# Mutating a minibinder against a type III secretion system chaperone

The target is a type III secretion system chaperone from Hyphomicrobiales.

Target sequence: MQSVDEALEAIRVLAGLPRLALDGDGQVELIFDKTIRVAIAKIDAGSFELYTELPGLGQDLDRDVLVRLMTANYLGEATGPGRLMLDPRDRVVCYGQRVEVGPLDAAQLEATLLGFMKYVAFLRSEDAAALIRGPREAEAAAPAGDLMIRI

Starting minibinder: DDDAEVVIEVEEDDDGRRRIRIEITDEAAEALVEEAAEGPMSKLRLKILLFGYALAGDGGRELRERLNRILDEAEIPEEEKAMLREFLAAV

All structures and binding effects here were predicted by computer, not measured.

## Trial 1: Arg18Tyr + Glu23Lys

Binder loop residues Arg18 and Glu23 had no assignable contacts, because the starting design could not be placed reliably on the target. The double change was predicted to hurt binding. Its placement was also uncertain, leaving no contacts to explain the drop, and the start remained the baseline.

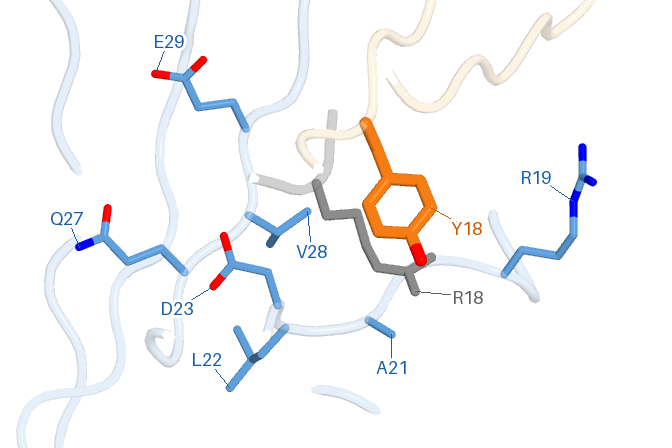
Arg18Tyr with target residues including Ala21, Asp23 and Val28; close-ups show the old side chain in gray, the new one in orange and the target in blue. Each close-up shows one of several predicted models, with close polar atoms joined by dashes; some don't hold up in repeat predictions, and the text doesn't count them.

## Trial 2: Ile48Phe

Ile48, in the binder's second helix, likewise had no known partners. The predicted call was enhanced binding, and this became the baseline. The binder now had a defined position, with Phe48 against the target's Ala15, Leu30, Phe32 and Met117. The larger ring probably filled this hydrophobic patch well enough to anchor the helix.

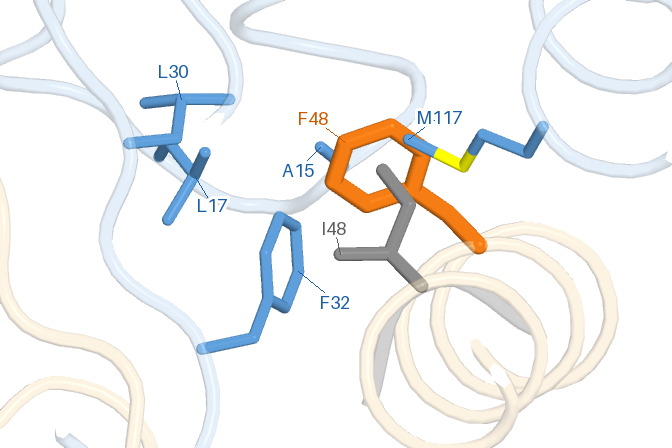
Ile48Phe with target Ala15, Leu30, Phe32 and Met117.

## Trial 3: Phe51Ala

One helical turn along, the binder's Phe51 rested on target Leu114 and Met117. Computed binding increased, and the mutation was kept. Ala51 retained only Met117, while binder Glu23 lost its salt bridge to target Lys34 and binder Leu44 lost its packing on target Leu14. These losses do not explain the gain, though a second ring beside Phe48 may have been crowding the interface.

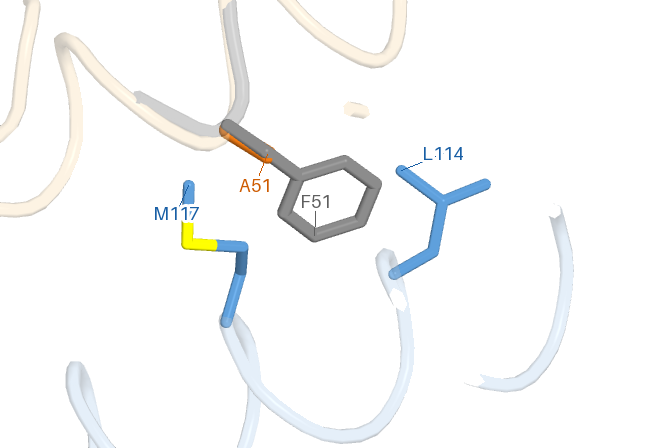
Phe51Ala with target Leu114 and Met117.

## Trial 4: Arg18Val

In the baseline, binder Arg18 hydrogen-bonded to the backbone of target Arg19 and Ala21 and lay against Ala21, Asp23 and Val28. With valine, predicted binding went down, so the baseline stood. Val18 kept the main-chain bonds to target Asp23 and Glu29, but its short, nonpolar side chain could not replace arginine's hydrogen bonds, a likely cost. Next door, binder Arg17 switched its salt bridge from target Asp23 to Glu29.

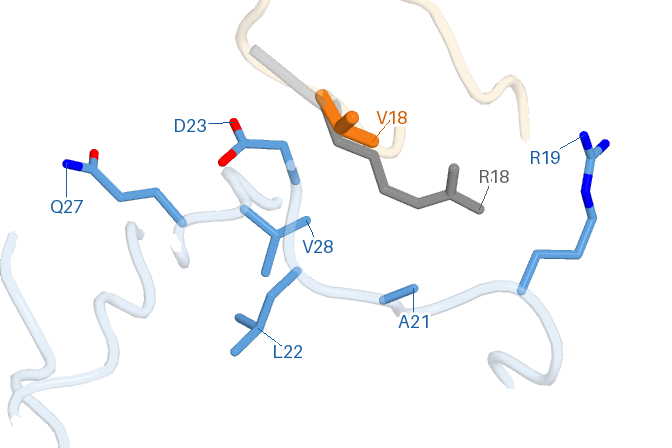
Arg18Val with target Arg19, Ala21, Asp23 and Val28.

## Trial 5: Arg17Gly

The binder's loop residue Arg17 formed a salt bridge with target Asp23, hydrogen-bonded to Gln27 and leaned on Glu29. The change hurt predicted binding badly and was dropped. The binder no longer had a dependable position, plausibly because glycine removed a positive charge from an acidic patch and loosened the loop.

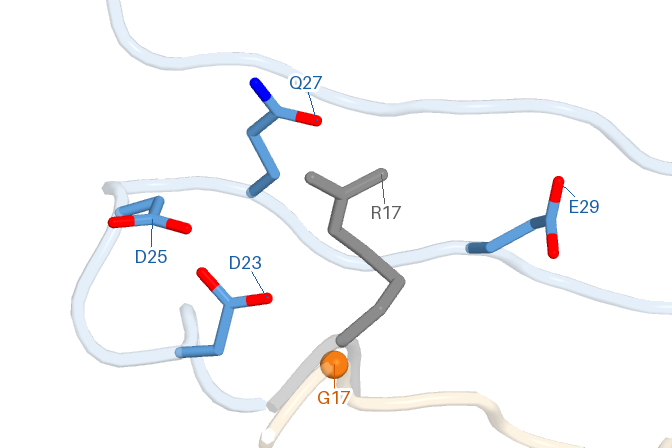
Arg17Gly with target Asp23, Asp25, Gln27 and Glu29.

## Trial 6: Ile22Phe + Glu23Arg

Ile22, on the binder's first strand, touched target Leu17, Leu30 and Phe32 and made backbone hydrogen bonds with Ile31 and Asp33. Binder Glu23 lay against target Lys34. The prediction was reduced binding, and neither mutation was kept. The model could not place this variant with confidence. The ring may have disrupted strand pairing, or arginine may have repelled Lys34; the trial could not separate the two.

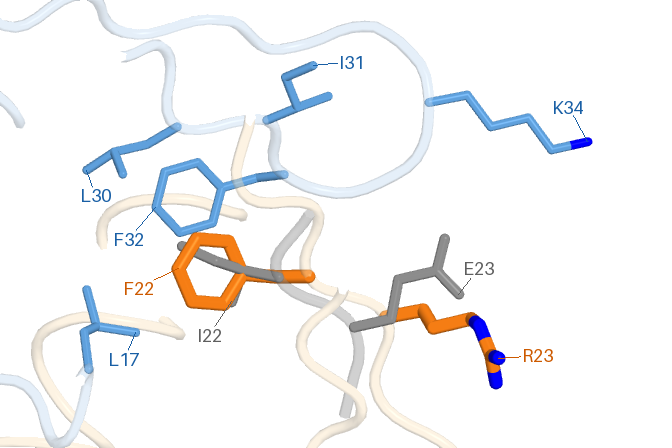
Ile22Phe + Glu23Arg with target Leu17, Leu30, Phe32 and Lys34.

## Trial 7: Arg45Asn

From the binder's second helix, Arg45 lay against target Ala15 and Gly16 and hydrogen-bonded to their backbone. Computed binding decreased sharply, leaving the baseline unchanged. No trustworthy arrangement of the complex emerged. Asparagine can donate hydrogen bonds, but was probably too short to reach these partners.

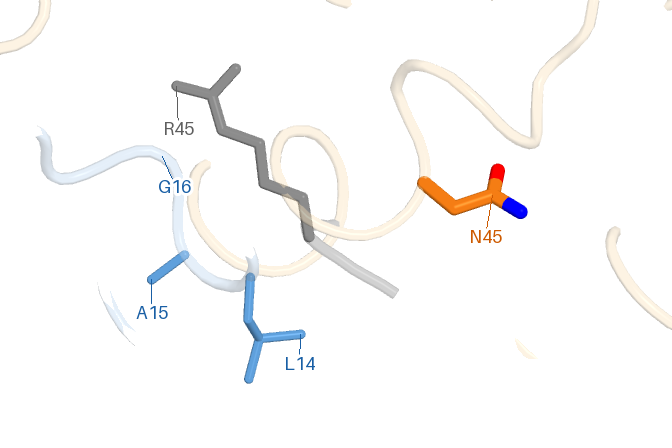
Arg45Asn, laid onto the earlier design's pose, with target Leu14, Ala15 and Gly16.

## Trial 8: Arg45Glu

Here glutamate replaced the same arginine that reached target Ala15 and Gly16. Predicted binding went far down, and Arg45 stayed. Placement was again uncertain. Glutamate is longer than asparagine, but cannot donate hydrogen bonds to backbone carbonyls. Together, the two trials suggested a need for a long, positively charged donor.

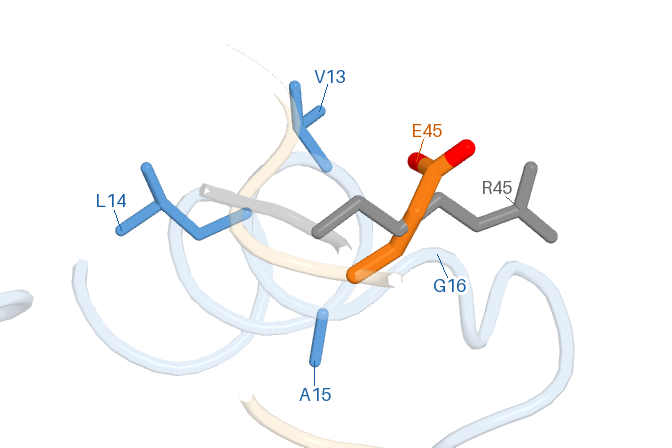
Arg45Glu with target Val13, Leu14, Ala15 and Gly16.

## Trial 9: Met41Arg + Leu44Met

In the same binder helix, Met41 had no persistent target contact, and Leu44 only grazed target Leu14 and Glu110. The pair helped modelled binding and became the baseline. Met44 settled against target Leu14, while Arg41 found no regular partner. Methionine's flexible reach may have improved the packing, but neither mutation was tested alone.

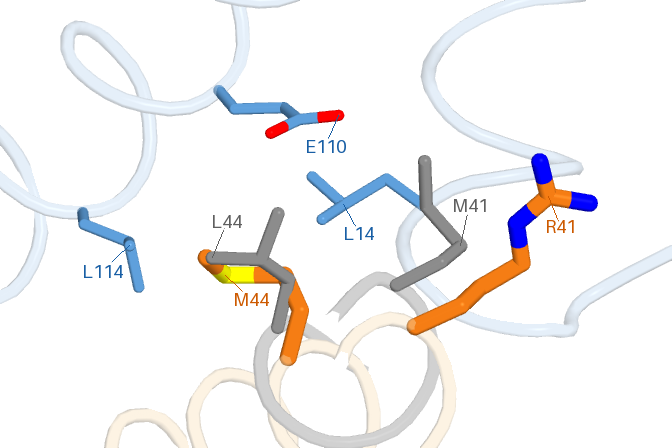
Met41Arg + Leu44Met with target Leu14, Glu110 and Leu114.

## Trial 10: Leu55Ala

Further along that helix, Leu55 nestled among target Ile36, Met117, Val120 and Ala121. The predicted call was essentially no effect, and leucine stayed. Ala55 still touched Ile36 and Ala121 and gained a backbone hydrogen bond to target Arg124, although binder Arg17, Met44 and Arg45 lost contacts. Bulk here seemed dispensable, but the contacts did not explain why the losses cost so little.

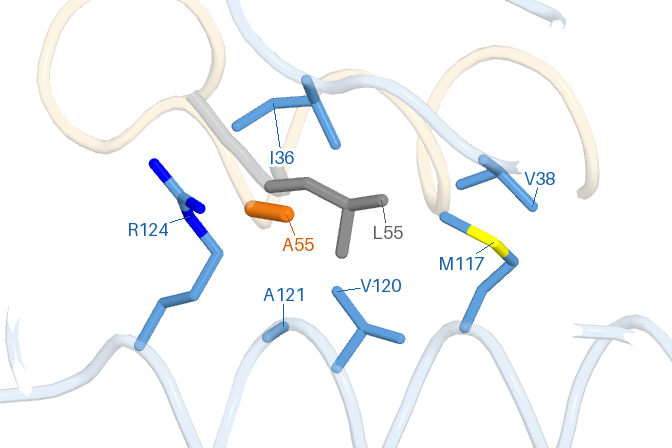
Leu55Ala with target Ile36, Met117, Val120, Ala121 and Arg124.

## Trial 11: Glu11Asn + Lys43Arg

Neither Glu11, in a binder loop, nor Lys43, in the second helix, touched the target consistently. Computed binding increased, and both mutations were carried forward. The new residues made no lasting contacts either, so the interface offered no explanation. Removing a negative charge might have suited this acidic target, or the binder's own fold might have benefited.

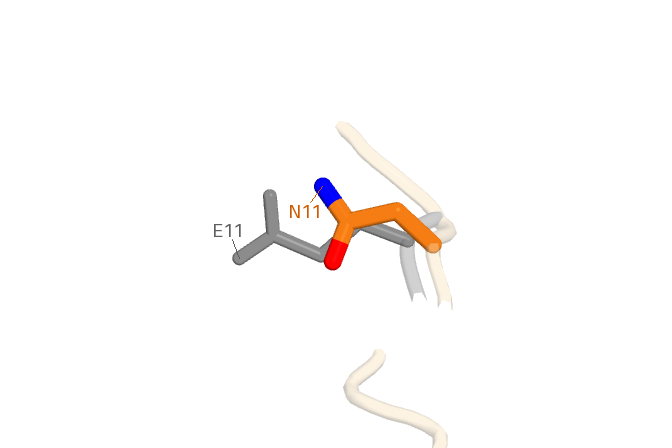
Glu11Asn, with no target residue close enough to be drawn.

## Trial 12: Val7Phe + Lys47Tyr

The binder's loop residue Val7 brushed target Leu17 and Arg19, while Lys47 in its second helix rested on target Leu114. Predicted binding went down steeply, and the pair was discarded. Phe7 had no stable contact, and Tyr47 still touched Leu114. Binder Phe48 and Ala56 gained packing, but Arg45 traded its side-chain hydrogen bonds to target Ala15 and Gly16 for a main-chain bond to Leu14. Either new ring could have shifted the helix.

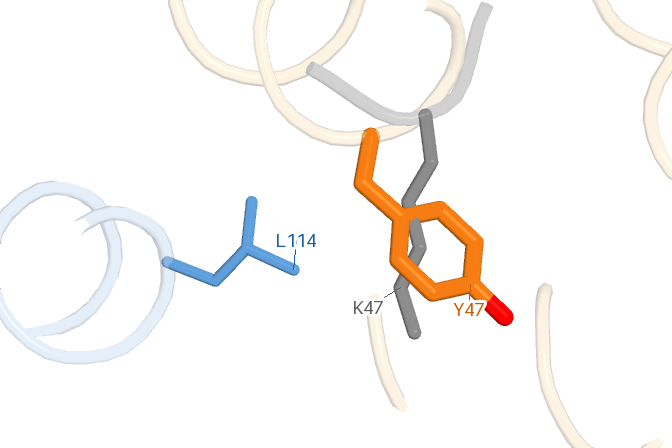
Lys47Tyr with target Leu114.

## Trial 13: Arg18Asp + Ile20Leu

Binder Arg18 bonded to the backbone of target Arg19 and Ala21, while strand residue Ile20 touched target Leu20, Val28 and Leu30. The changes were predicted to hurt binding severely and were not kept. Asp18 lost arginine's side-chain hydrogen bonds and put a negative charge beside target Asp23, which also lost its salt bridge to binder Arg17. The new leucine preserved strand pairing, exchanging target Val28 for Leu17. Given the valine result, losing Arg18 probably contributed, though the leucine's share was unknown.

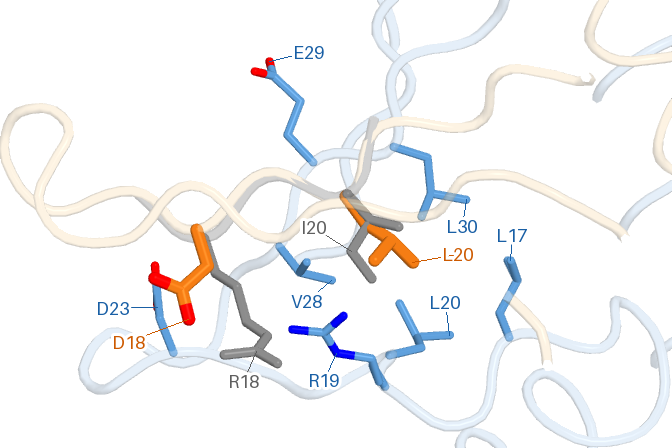
Arg18Asp + Ile20Leu with target Leu17, Leu20, Asp23, Val28 and Leu30.

## Trial 14: Gly52Ser

Gly52, in the binder's second helix, made only glancing contact with target Phe32, Ile36 and Met117. The prediction was greatly reduced binding, so glycine remained. Ser52 pressed on Phe32 and binder Phe48 gained packing, but binder Arg45 lost its hydrogen bonds to target Ala15 and Gly16. Even a small polar side chain may have been enough to displace the helix from this hydrophobic surface.

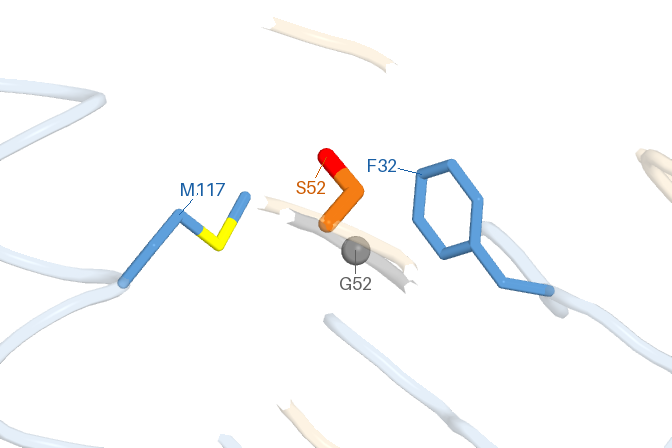
Gly52Ser with target Phe32 and Met117.

## Trial 15: Val10Thr + Phe87Leu

The binder's loop residue Val10 touched target Arg19, while Phe87 in its fourth helix had no regular target contact. Computed binding increased, making this the baseline. Neither new residue held on to the target. Elsewhere, binder Arg17 added a salt bridge to target Asp25, Ile20 reached target Leu17 and Met44 reached target Leu114, while binder Arg18, Ile20 and Lys47 gave up some contacts. The benefit was probably indirect and could not be assigned to either mutation.

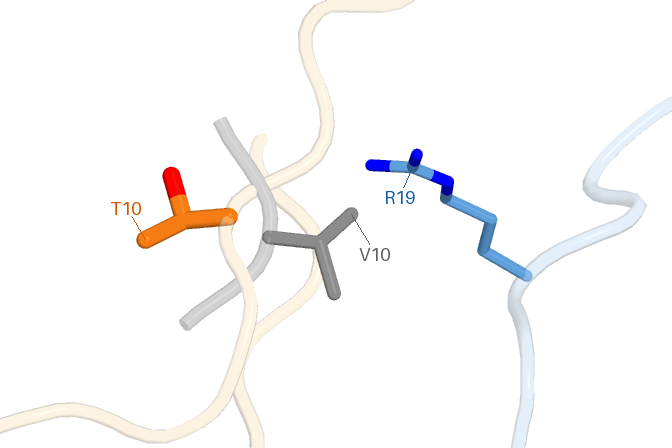
Val10Thr with target Arg19.

## The final design

The best design carried Val10Thr + Glu11Asn + Met41Arg + Lys43Arg + Leu44Met + Ile48Phe + Phe51Ala + Phe87Leu. It was predicted to bind far better than the start, with a confidently modelled interface.

Final sequence: DDDAEVVIETNEDDDGRRRIRIEITDEAAEALVEEAAEGPRSRMRLKFLLAGYALAGDGGRELRERLNRILDEAEIPEEEKAMLRELLAAV

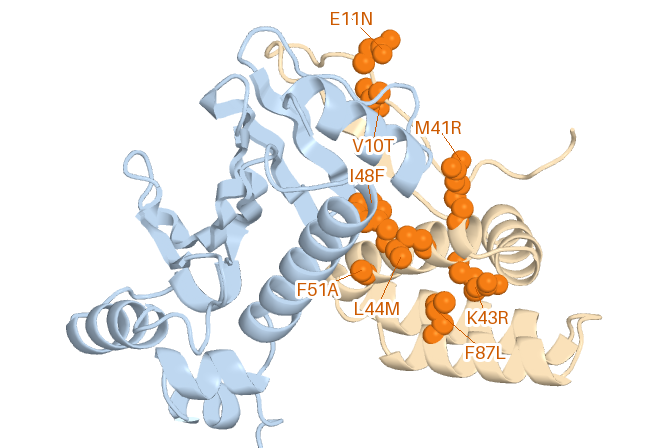
The final complex, with the target in pale blue, the binder in pale orange and side chains that differ from the start as orange spheres.

## What this target wants

The predictions favor a helix laid across the target's hydrophobic surface, with an aromatic anchor at binder position 48 against target Leu14, Ala15, Phe32, Leu113, Leu114 and Met117. Around it they favor small residues, alanine at 51 and glycine at 52, and arginine at 45 to bond to the target backbone at Ala15. Methionine suited binder position 44, though only tested in a pair, and 55 accepted leucine or alanine.

Alongside the helix, they favor a strand paired with target Glu29, Ile31 and Asp33, with binder Ile20 and Ile22 supplying hydrophobic packing. The preceding loop does best with arginines: binder Arg17 for target Asp23 and Asp25, and binder Arg18 for the backbone at target Ala21.

They argue against shortening or reversing the charge of binder arginines 17, 18 and 45, and against added bulk at 51 or 52. New aromatic rings at binder positions 7, 22 and 47 also merit caution, although each appeared only in a double mutant.